Fitting a two-helix minibinder to a Nocardia oxidase family protein

The surface this binder covers is a stretch of largely hydrophobic β-strands, with a short loop carrying an aspartate at one end. It belongs to a pyridoxamine 5'-phosphate oxidase family protein from Nocardia, and the binder is a 69-residue miniprotein that lays two helices across it. Every structure and every effect on binding described here is computed, not measured.

Target: MAAAQVRTSCTTEREYDPVLSHGSMVLSRYGPSEEAVTEVPGSERTPAHGAGTRLTVGIERAEALRLLAAAPFGRIVFTHDALPAVRPVNHLIGADGSIIFCTRLSAGLVPALGRSVIVAYQADDIDPVRRTGWSVLAIGPAHAIAAGDLAAEYARRLGTWDDPAGAVLGMEPTLVSGTRMIEEVAV

Starting binder: SNEEERRELERLLKELEEQHAADEEAVERRMGGMSDEEAEAFEEFDARLSRELYDSMLAEIREHLDRLR

The two are predicted to dock like this:
């Protein structure tokens, strides 16, 4: 335990190197699938079903936000020292609809109190076998939540207290873009 | 409403463009303190990636605005 009782520490990030690449974060399309089909009796046949394509369709804002809220964690995407950076973090949704997360102060993503920085936030849930699921991207201003009872309560709910150098941030999801990847139904 | 959403996204776009411009100035100041070889490598492998991130975020916002028109 890093401190006695209440902390503003944030270590909900999953530690790994900053992102060394980037690209479209919203839409993807599978190429044609090659079917090495092993079907059980009564199952749907993959070759006819998988004419090689997965379909992506948009999700309305309200549904995308519900999916994001239910996801166990997401990824903050921002720039730090002229490099793109990605930090996986736990999150929760504040009463005002903000996406709340903790980050380490050393990450360079702690805006001064009363200032904001525009970031992206992404979450998904993709079945690795069927290659179906959803992805949600939010873009908006992030700001530090001032130290005090609210920040301490958020840090407590986020489940980490062991980094006194962390900060609690709130991000307004001004743009929300969601997609579903579904199996294309083909003849 | 679409009109309210459009105004919010236009404000976000403007703020992101301003943030991008500020970062570009910081990148130029940083490269100005480097040797020519260091600056070339930094531009090719580091600054370009950051610029591409901004381009991607801007494109997402612009595409959404186009759908609201």
């Amino acid at each position: 335990m890093a401190a006695a009782q209440v902390r503003t520490s944030c270590t909900t990030e999953r530690e790994y190197d900053p992102v060394l690449s980037h690209g479209s974060m919203v839409l993807s399309r599978y190429g044609p699938s090659e079917e090495a089909v092993t079907e059980v009796p009564g199952s749907e046949r993959t070759p006819a079903h998988g004419a090689g394509t997965r379909l992506t369709v948009g999700i309305e804002r309200a549904e995308a936000l519900r999916l994001l809220a239910a996801a166990p964690f997401g990824r903050i995407v921002f720039t730090h020292d002229a490099l793109p950076a990605v930090r996986p973090v736990n999150h929760l949704i504040g009463a005002d609809g903000s996406i709340i997360f903790c980050t380490r102060l050393s990450a360079g993503l702690v805006p001064a109190l009363g200032r904001s920085v525009i970031v992206a936030y992404q979450a998904d849930d993709i079945d690795p076998v069927r290659r179906t699921g959803w992805s949600v991207l939010a873009i908006g201003p992030a700001h530090a939540i001032a130290a005090g009872d609210l920040a301490a309560e958020y840090a407590r709910r986020l489940g980490t207290w062991d980094d006194p150098a962390g900060a609690v941030l709130g991000m307004e999801p001004t743009l929300v873009s969601g997609t579903r990847m579904i199996e294309e139904v083909a003849v | 409403s679409n009109e309210e959403e459009r105004r919010e996204l236009e404000r976000l776009l403007k703020e992101l463009e301003e943030q991008h411009a500020a970062d570009e100035e910081a990148v130029e100041r940083r490269m100005g303190g480097m040797s020519d070889e260091e600056a070339e490598a930094f531009e090719e492998f580091d600054a370009r990636l950051s610029r591409e991130l901004y381009d991607s975020m801007l494109a997402e916002i612009r595409e959404h605005l186009d759908r609201l028109r």

Residues numbered above 69 belong to the target, and lower numbers belong to the binder unless stated otherwise. At the start, helix 1 runs from Thr174 past Ile118 to the loop at Asp81. Helix 2 returns over Leu83, Pro84, Val77 and Ile139 to Leu175. Each trial mutates the best design so far and is compared with it.

1. E8I+L12V+D23H+V27T alters helix 1. Leu12 lies against Ile118, Ile139, Gly140 and Thr174, Asp23 hydrogen-bonds to Thr79, and Glu8 and Val27 graze Thr174 and Ala82, respectively. The mutations render the binder less potent in the prediction. Its pose shifts, Val12 no longer reaches Ile139 or Gly140, and His23 touches Thr79 without the hydrogen bond. Shortening the leucine plausibly leaves a hydrophobic patch underfilled, though the other mutations may contribute.

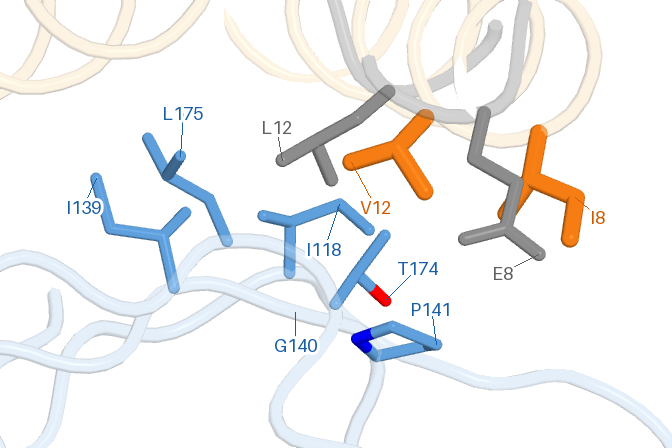
L12V and E8I near the target's Ile118, Ile139, Gly140 and Thr174, with old side chains gray, new ones orange and target residues blue. Each close-up shows one of several predicted models, with close polar atoms joined by dashes; only those that persist from model to model count as bonds in the text.

2. E8D+Q19H shortens the peripheral Glu8 and replaces Gln19, which hydrogen-bonds to the backbone of Ile118. This variant's predicted binding is much weaker than the starting design's. His19 bonds to the backbone of Ser116 instead, the binder moves, and Leu53 leaves Pro84. The original bond may help hold helix 1 in register with the strand.

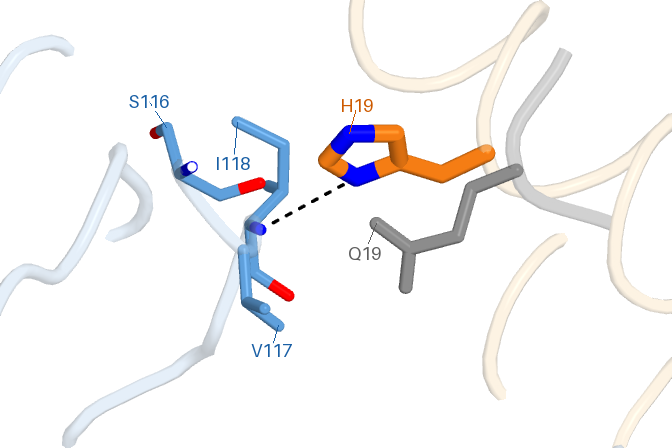
Q19H beside the target's Ser116, Val117 and Ile118.

3. L53I+H64R changes helix 2, where Leu53 rests on Val77 and Pro84, and His64 on Leu175. Carrying both, the binder is predicted to bind better, and it becomes the best design so far. Ile53 adds Thr79 to its contacts, while Arg64 stays on Leu175 and hydrogen-bonds to the backbone of Val176. Across the interface, Arg29 forms a salt bridge with Asp81. The branched isoleucine may fit the strand more closely, and arginine has the length to reach the backbone, but either could account for the gain.

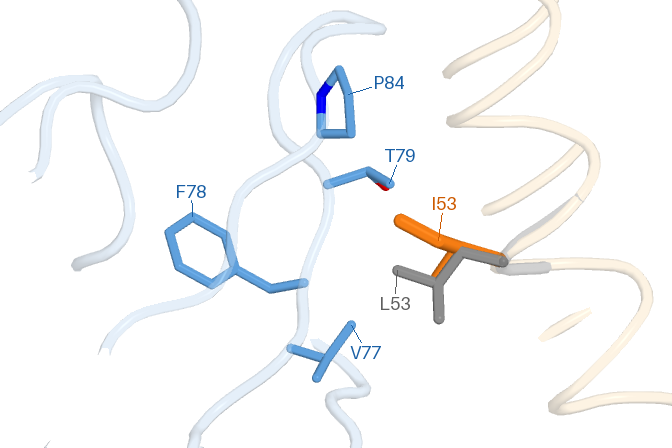
L53I near the target's Val77, Phe78, Thr79 and Pro84, with the two binders superimposed.

4. E8Q+E15V+L16V+E60I touches both helices. Glu8 brushes Thr174, Glu15 brushes Ile118, Leu16 sits against Ile118, and Glu60 lies across Leu137 and Ile139. The result is computed to be a weaker binder. Both valines contact Ile118, but Ile60 trades Leu137 for Leu175, and the bridge from Arg29 to Asp81 disappears. Added hydrophobicity does not pay here, perhaps because these β-branched residues support a helix less well than those they replace.

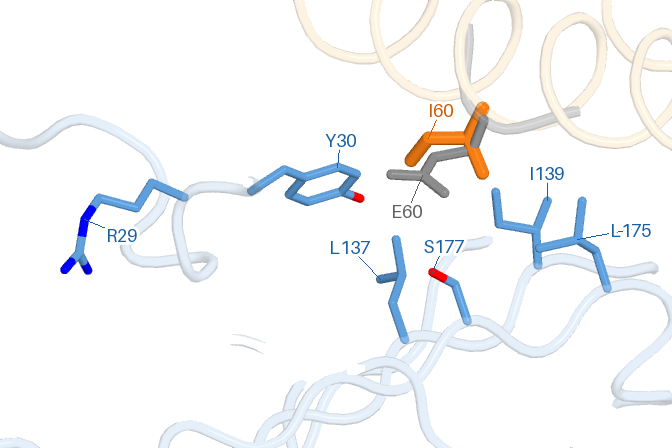
E60I among the target's Arg29, Tyr30, Leu137, Ile139 and Leu175.

5. I53Q+S56F+I61V+R64T reworks helix 2. Ile53 covers Val77, Thr79 and Pro84, Ser56 has no lasting contact, Ile61 skims Ile139 and Leu175, and Arg64 bonds to the Val176 backbone. With these mutations, the binder is expected to bind far less tightly. Gln53 finds the backbone of Phe78 but gives up Val77 and Thr79, and Thr64 loses the bond to Val176. Phe56 reaches Leu137, which apparently cannot make up for those losses.

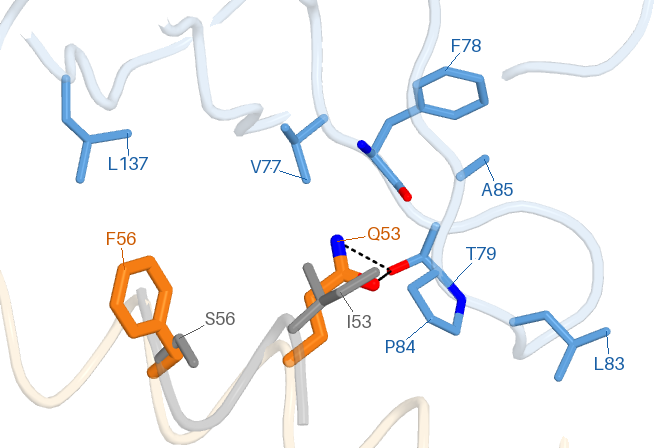
I53Q and S56F near the target's Val77, Phe78, Thr79, Pro84 and Leu137.

6. E8D+Q19R+E52K+E60D replaces Gln19 at the Ile118 backbone and Glu60 over Leu137 and Ile139, along with Glu8 and Glu52, which have little or no contact. In silico, this should lower affinity sharply. No reliable binding position emerges, so there are no new contacts to read. Arginine may be unable to reproduce the backbone bond, and aspartate may be too short to cover the strand.

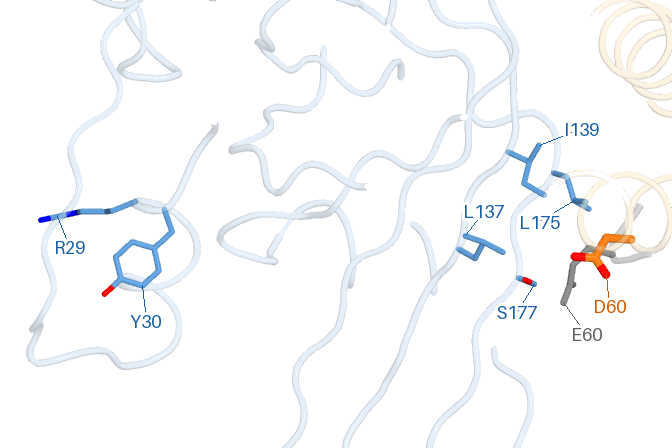
E60D with the target's Arg29, Tyr30, Leu137 and Ile139.

7. E8S+E15R+S56P+I61V changes three residues that only skim the target (Glu8 at Thr174, Glu15 at Ile118, Ile61 at Ile139 and Leu175), plus the uninvolved Ser56. In the prediction, this makes the binder much less potent. Arg15 gains hydrogen bonds to Ser116, but the pose moves and Ala26 and Arg29 let go of Asp81. Proline is a likely culprit, since it can disrupt a helix even where it never touches the target.

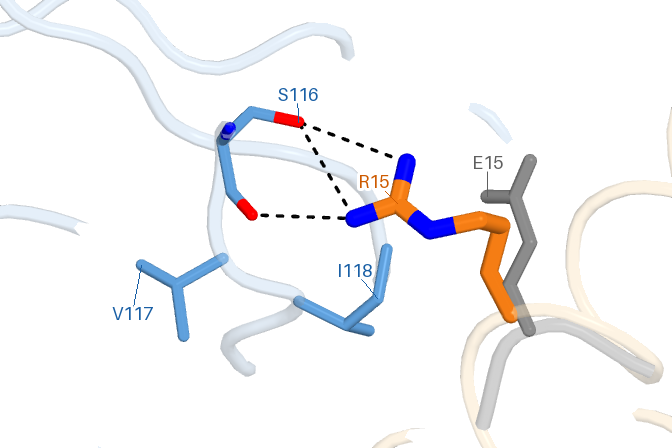
E15R next to the target's Ser116, Val117 and Ile118.

8. E8Q+R30K+M57E+E60S alters the marginal Glu8 and three better-connected residues. Arg30 binds Asp81 through a salt bridge and a backbone hydrogen bond, Met57 lies on Ala120 and Ile139, and Glu60 covers Leu137 and Ile139. Modelled binding is far weaker than that of the best design so far, and the binder cannot be placed with confidence. Putting a charge on the hydrophobic spot under Met57 is probably costly, although no mutation is isolated.

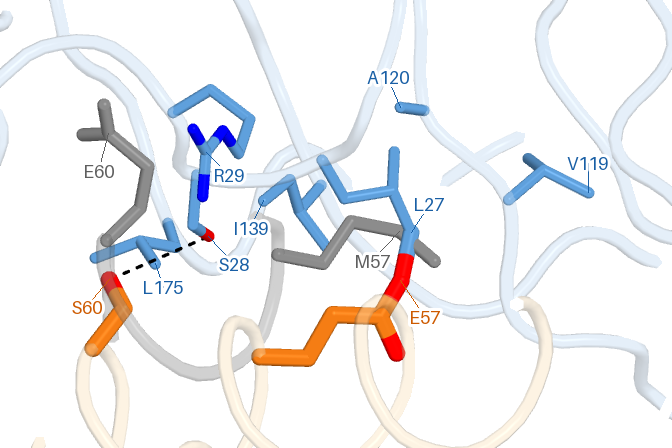
E60S and M57E near the target's Arg29, Val119, Ala120 and Ile139.

9. S50T+R67E adds a methyl group to Ser50, which hydrogen-bonds to the Ala82 backbone, and reverses the charge of Arg67, which has no regular partner. Carrying these, the binder is predicted to bind like the best design so far, and neither is kept. Thr50 retains the bond and nestles against Thr79 and Ala82. Meanwhile Arg29 loses its salt bridge and Arg64 its backbone bond, so gains and losses may cancel.

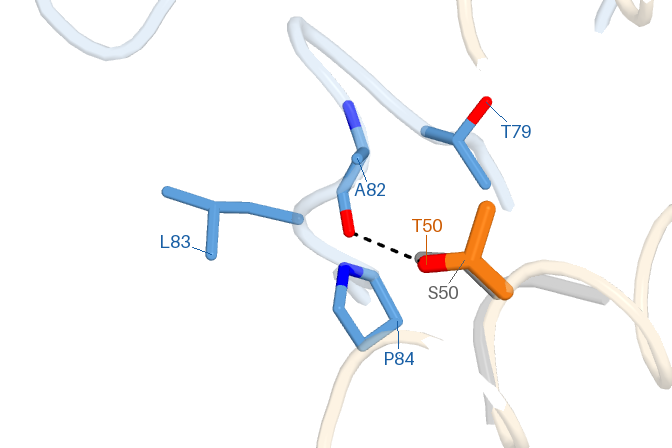
S50T beside the target's Thr79, Ala82, Leu83 and Pro84.

10. Y54H+S56G replaces Tyr54, which leans on Thr79 and hydrogen-bonds to it, and removes the idle side chain of Ser56. The computed outcome is a binder no different from the best design so far, which stays in place. His54 makes the same contacts with Thr79, suggesting that either polar ring can serve. Gly56, like the serine, stays clear of the target.

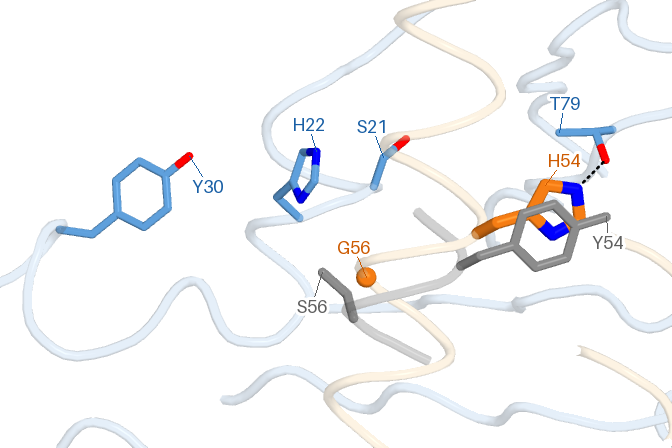
Y54H and S56G with the target's Ser21, His22, Tyr30 and Thr79.

11. L9F+E60D enlarges Leu9, which sits on Thr174 and Leu175, and shortens Glu60 over Leu137 and Ile139. With this pair, the binder is expected to bind less tightly. Phe9 finds no new partners, Asp60 only grazes the strand, and Leu12 and Met57 lose Ile139 and Ala120, respectively. Glu8 also ends up near the like-charged Glu172. Glutamate's extra methylene may matter for covering this hydrophobic surface.

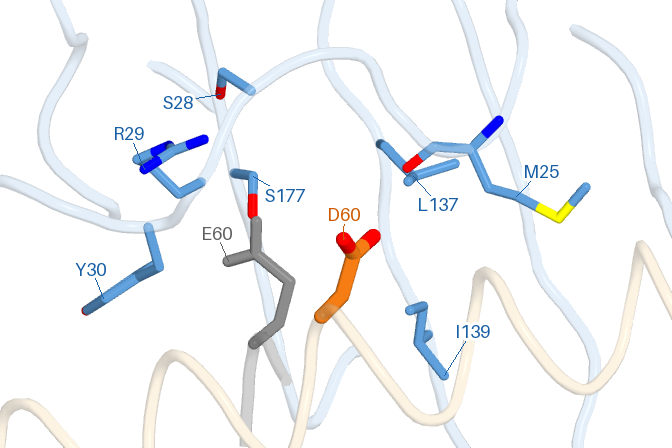
E60D near the target's Arg29, Tyr30, Leu137 and Ile139.

12. I53D+E60Y puts a carboxylate where Ile53 meets Val77, Thr79 and Pro84, and a ring where Glu60 meets Leu137 and Ile139. Affinity should drop steeply in silico, and the modelling yields no trustworthy pose. As with glutamine earlier, a polar residue at 53 seems a poor match for this mostly nonpolar patch. The tyrosine's share cannot be separated out.

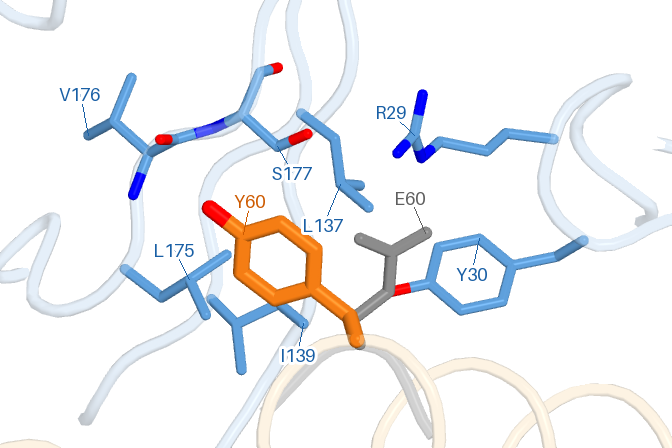
E60Y by the target's Tyr30, Leu137, Ile139 and Leu175, with the two binders superimposed.

13. Q19E+D23N+V27I+S56G changes Gln19 at the Ile118 backbone, Asp23 at Thr79, Val27 against Ala82, and the free Ser56. Together they render the binder more potent in the prediction, and all are carried forward. Glu19 keeps the backbone bond and also touches Val117, Asn23 bonds to the Ala82 backbone, and Ile27 stays on Ala82. On helix 2, Ser50 switches its bond from Ala82 to Thr79, Tyr54 loses its bond to Thr79, and Met57 reaches Val119. The benefit may come from this overall resettling.

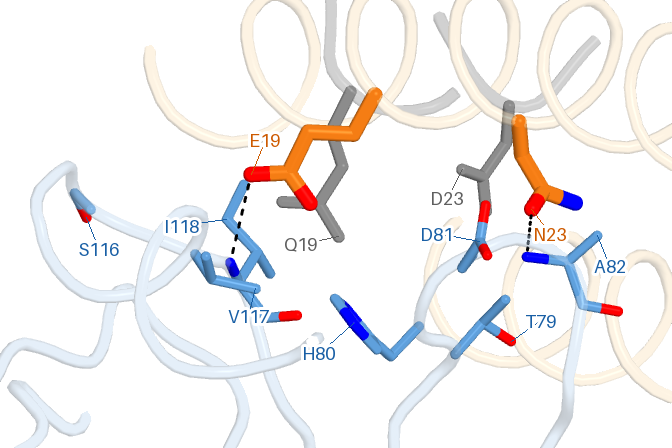
Q19E and D23N near the target's Thr79, Ala82, Val117 and Ile118.

14. E8T+L9F+E19L+E52I replaces Glu8 and Leu9 near Thr174, Glu19 at the Ile118 backbone, and Glu52, which skims the target's Gly23 and Ser24. This variant's predicted binding is much weaker than that of the best design so far. Leu19 still touches Ile118, but its side chain cannot hydrogen-bond. The pose shifts, pulling Leu12 off Ile139 and Ser50 off Thr79. This fits the idea that position 19 is a polar anchor, though Phe9 may also hurt.

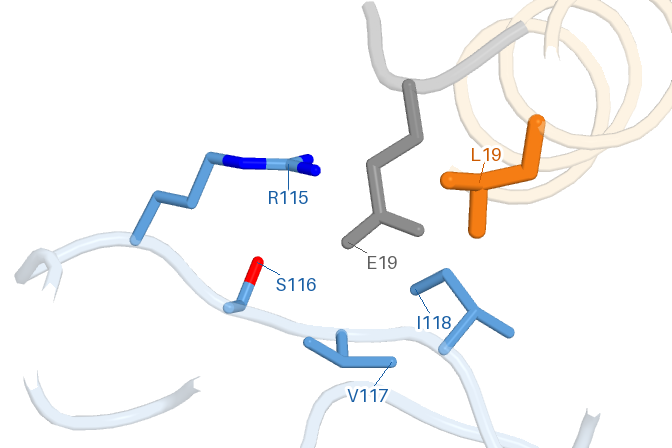
E19L alongside the target's Ser116, Val117 and Ile118.

15. L9Y+L16D+S50T+M57L changes Leu9 on Thr174 and Leu175, Leu16 on Ile118, Ser50 at Thr79, and Met57 on Val119, Ala120 and Ile139. Carrying them, the binder is predicted to bind far worse, with no dependable placement on the target. Thr50 was tolerated before, so suspicion falls on the others, particularly the charge that Asp16 would press against Ile118.

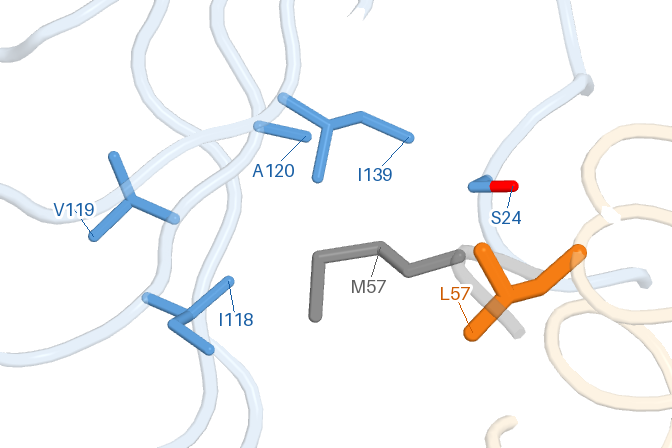
M57L near the target's Val119, Ala120 and Ile139, with the two binders superimposed.

16. R29K+F42M+F45P+M57F replaces Arg29 and Phe42, which lightly touch the Asp81 to Leu83 stretch, Phe45, which makes no stable contact, and Met57 over Val119, Ala120 and Ile139. The variant is computed to be a much weaker binder. Phe57 keeps those partners and adds Val77, yet the binder shifts, Arg30 loses its salt bridge and Ser50 leaves Thr79. Proline may again be distorting helix 2, or the ring at 57 may be too bulky.

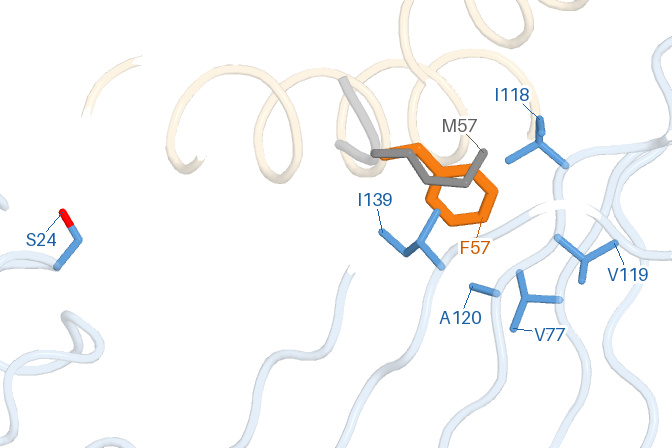
M57F among the target's Val77, Val119, Ala120 and Ile139.

17. E19N+S50T changes Glu19, which touches Val117 and bonds to the Ile118 backbone, and Ser50, whose own backbone bonds to Thr79. With both, the binder is expected to bind more tightly, making it the best design so far. Asn19 preserves the bond to Ile118 without a charge. Thr50 gives up the bond to Thr79 but fits against Thr79, Ala82, Leu83 and Pro84, while Asn23 loses its bond to Ala82. Threonine may fill the loop better, but it brought no net gain in trial 9, so the benefit may depend on Asn19 or the surrounding changes.

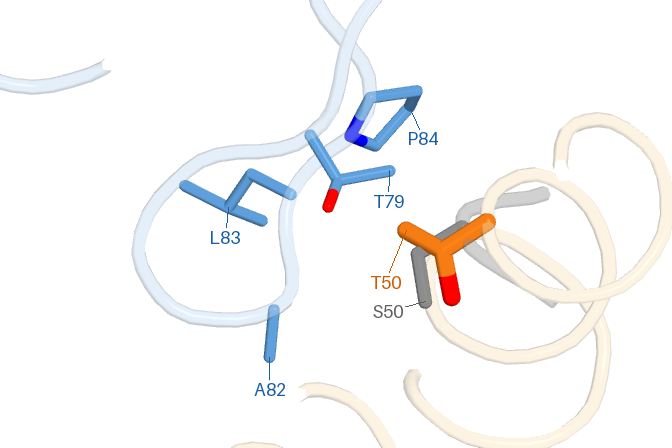
S50T with the target's Thr79, Ala82, Leu83 and Pro84.

18. T50Y+I53Y places large rings where Thr50 meets the loop and Ile53 covers Val77, Thr79 and Pro84. In silico, this should greatly reduce affinity, and no convincing complex forms. Two tyrosines a helical turn apart are probably too big for a spot that compact side chains already fill.

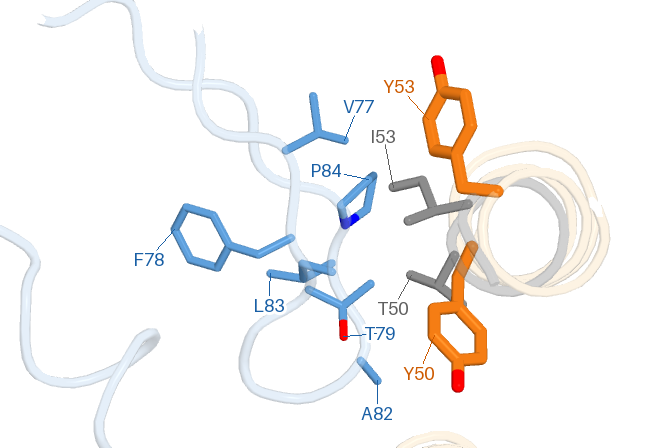
T50Y and I53Y near the target's Val77, Thr79, Ala82 and Pro84, with the two binders superimposed.

The best design overall comes from trial 17 and differs from the start by Q19N+D23N+V27I+S50T+L53I+S56G+H64R. It is predicted to bind far better than the starting binder, with a confidently modelled interface.

Final binder: SNEEERRELERLLKELEENHAANEEAIERRMGGMSDEEAEAFEEFDARLTREIYDGMLAEIRERLDRLR

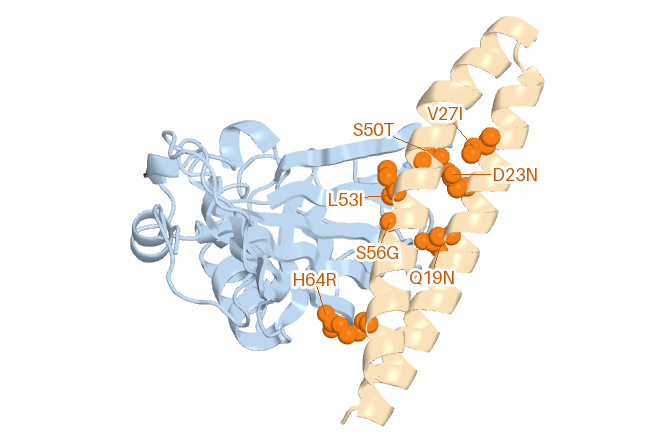
The whole final complex, with the target pale blue, the binder pale orange and the side chains that differ from the start as orange spheres.

What does this target want from a binder? Since mutations always came in groups, the answer rests on patterns across trials. The predictions favor hydrophobic cover for the strands: leucines at binder positions 9, 12 and 16 over Leu175, Ile139 and Ile118, isoleucine at 53 over Val77 and Pro84, and methionine at 57 over Val119, Ala120 and Ile139. Position 50 suits a small residue such as threonine, and 60 does best with glutamate lying across Leu137 and Ile139.

Around that core, the predictions favor polar anchors: asparagine, glutamate or glutamine at 19 for the Ile118 backbone, arginine at 30 for Asp81, tyrosine or histidine at 54 for Thr79, and arginine at 64 for the Val176 backbone. They disfavor variants with charges at 16, 53 or 57, aromatic rings at 9, 50, 53 or 57, shorter side chains at 12 or 60, a residue at 19 that loses the Ile118 bond, or proline within helix 2.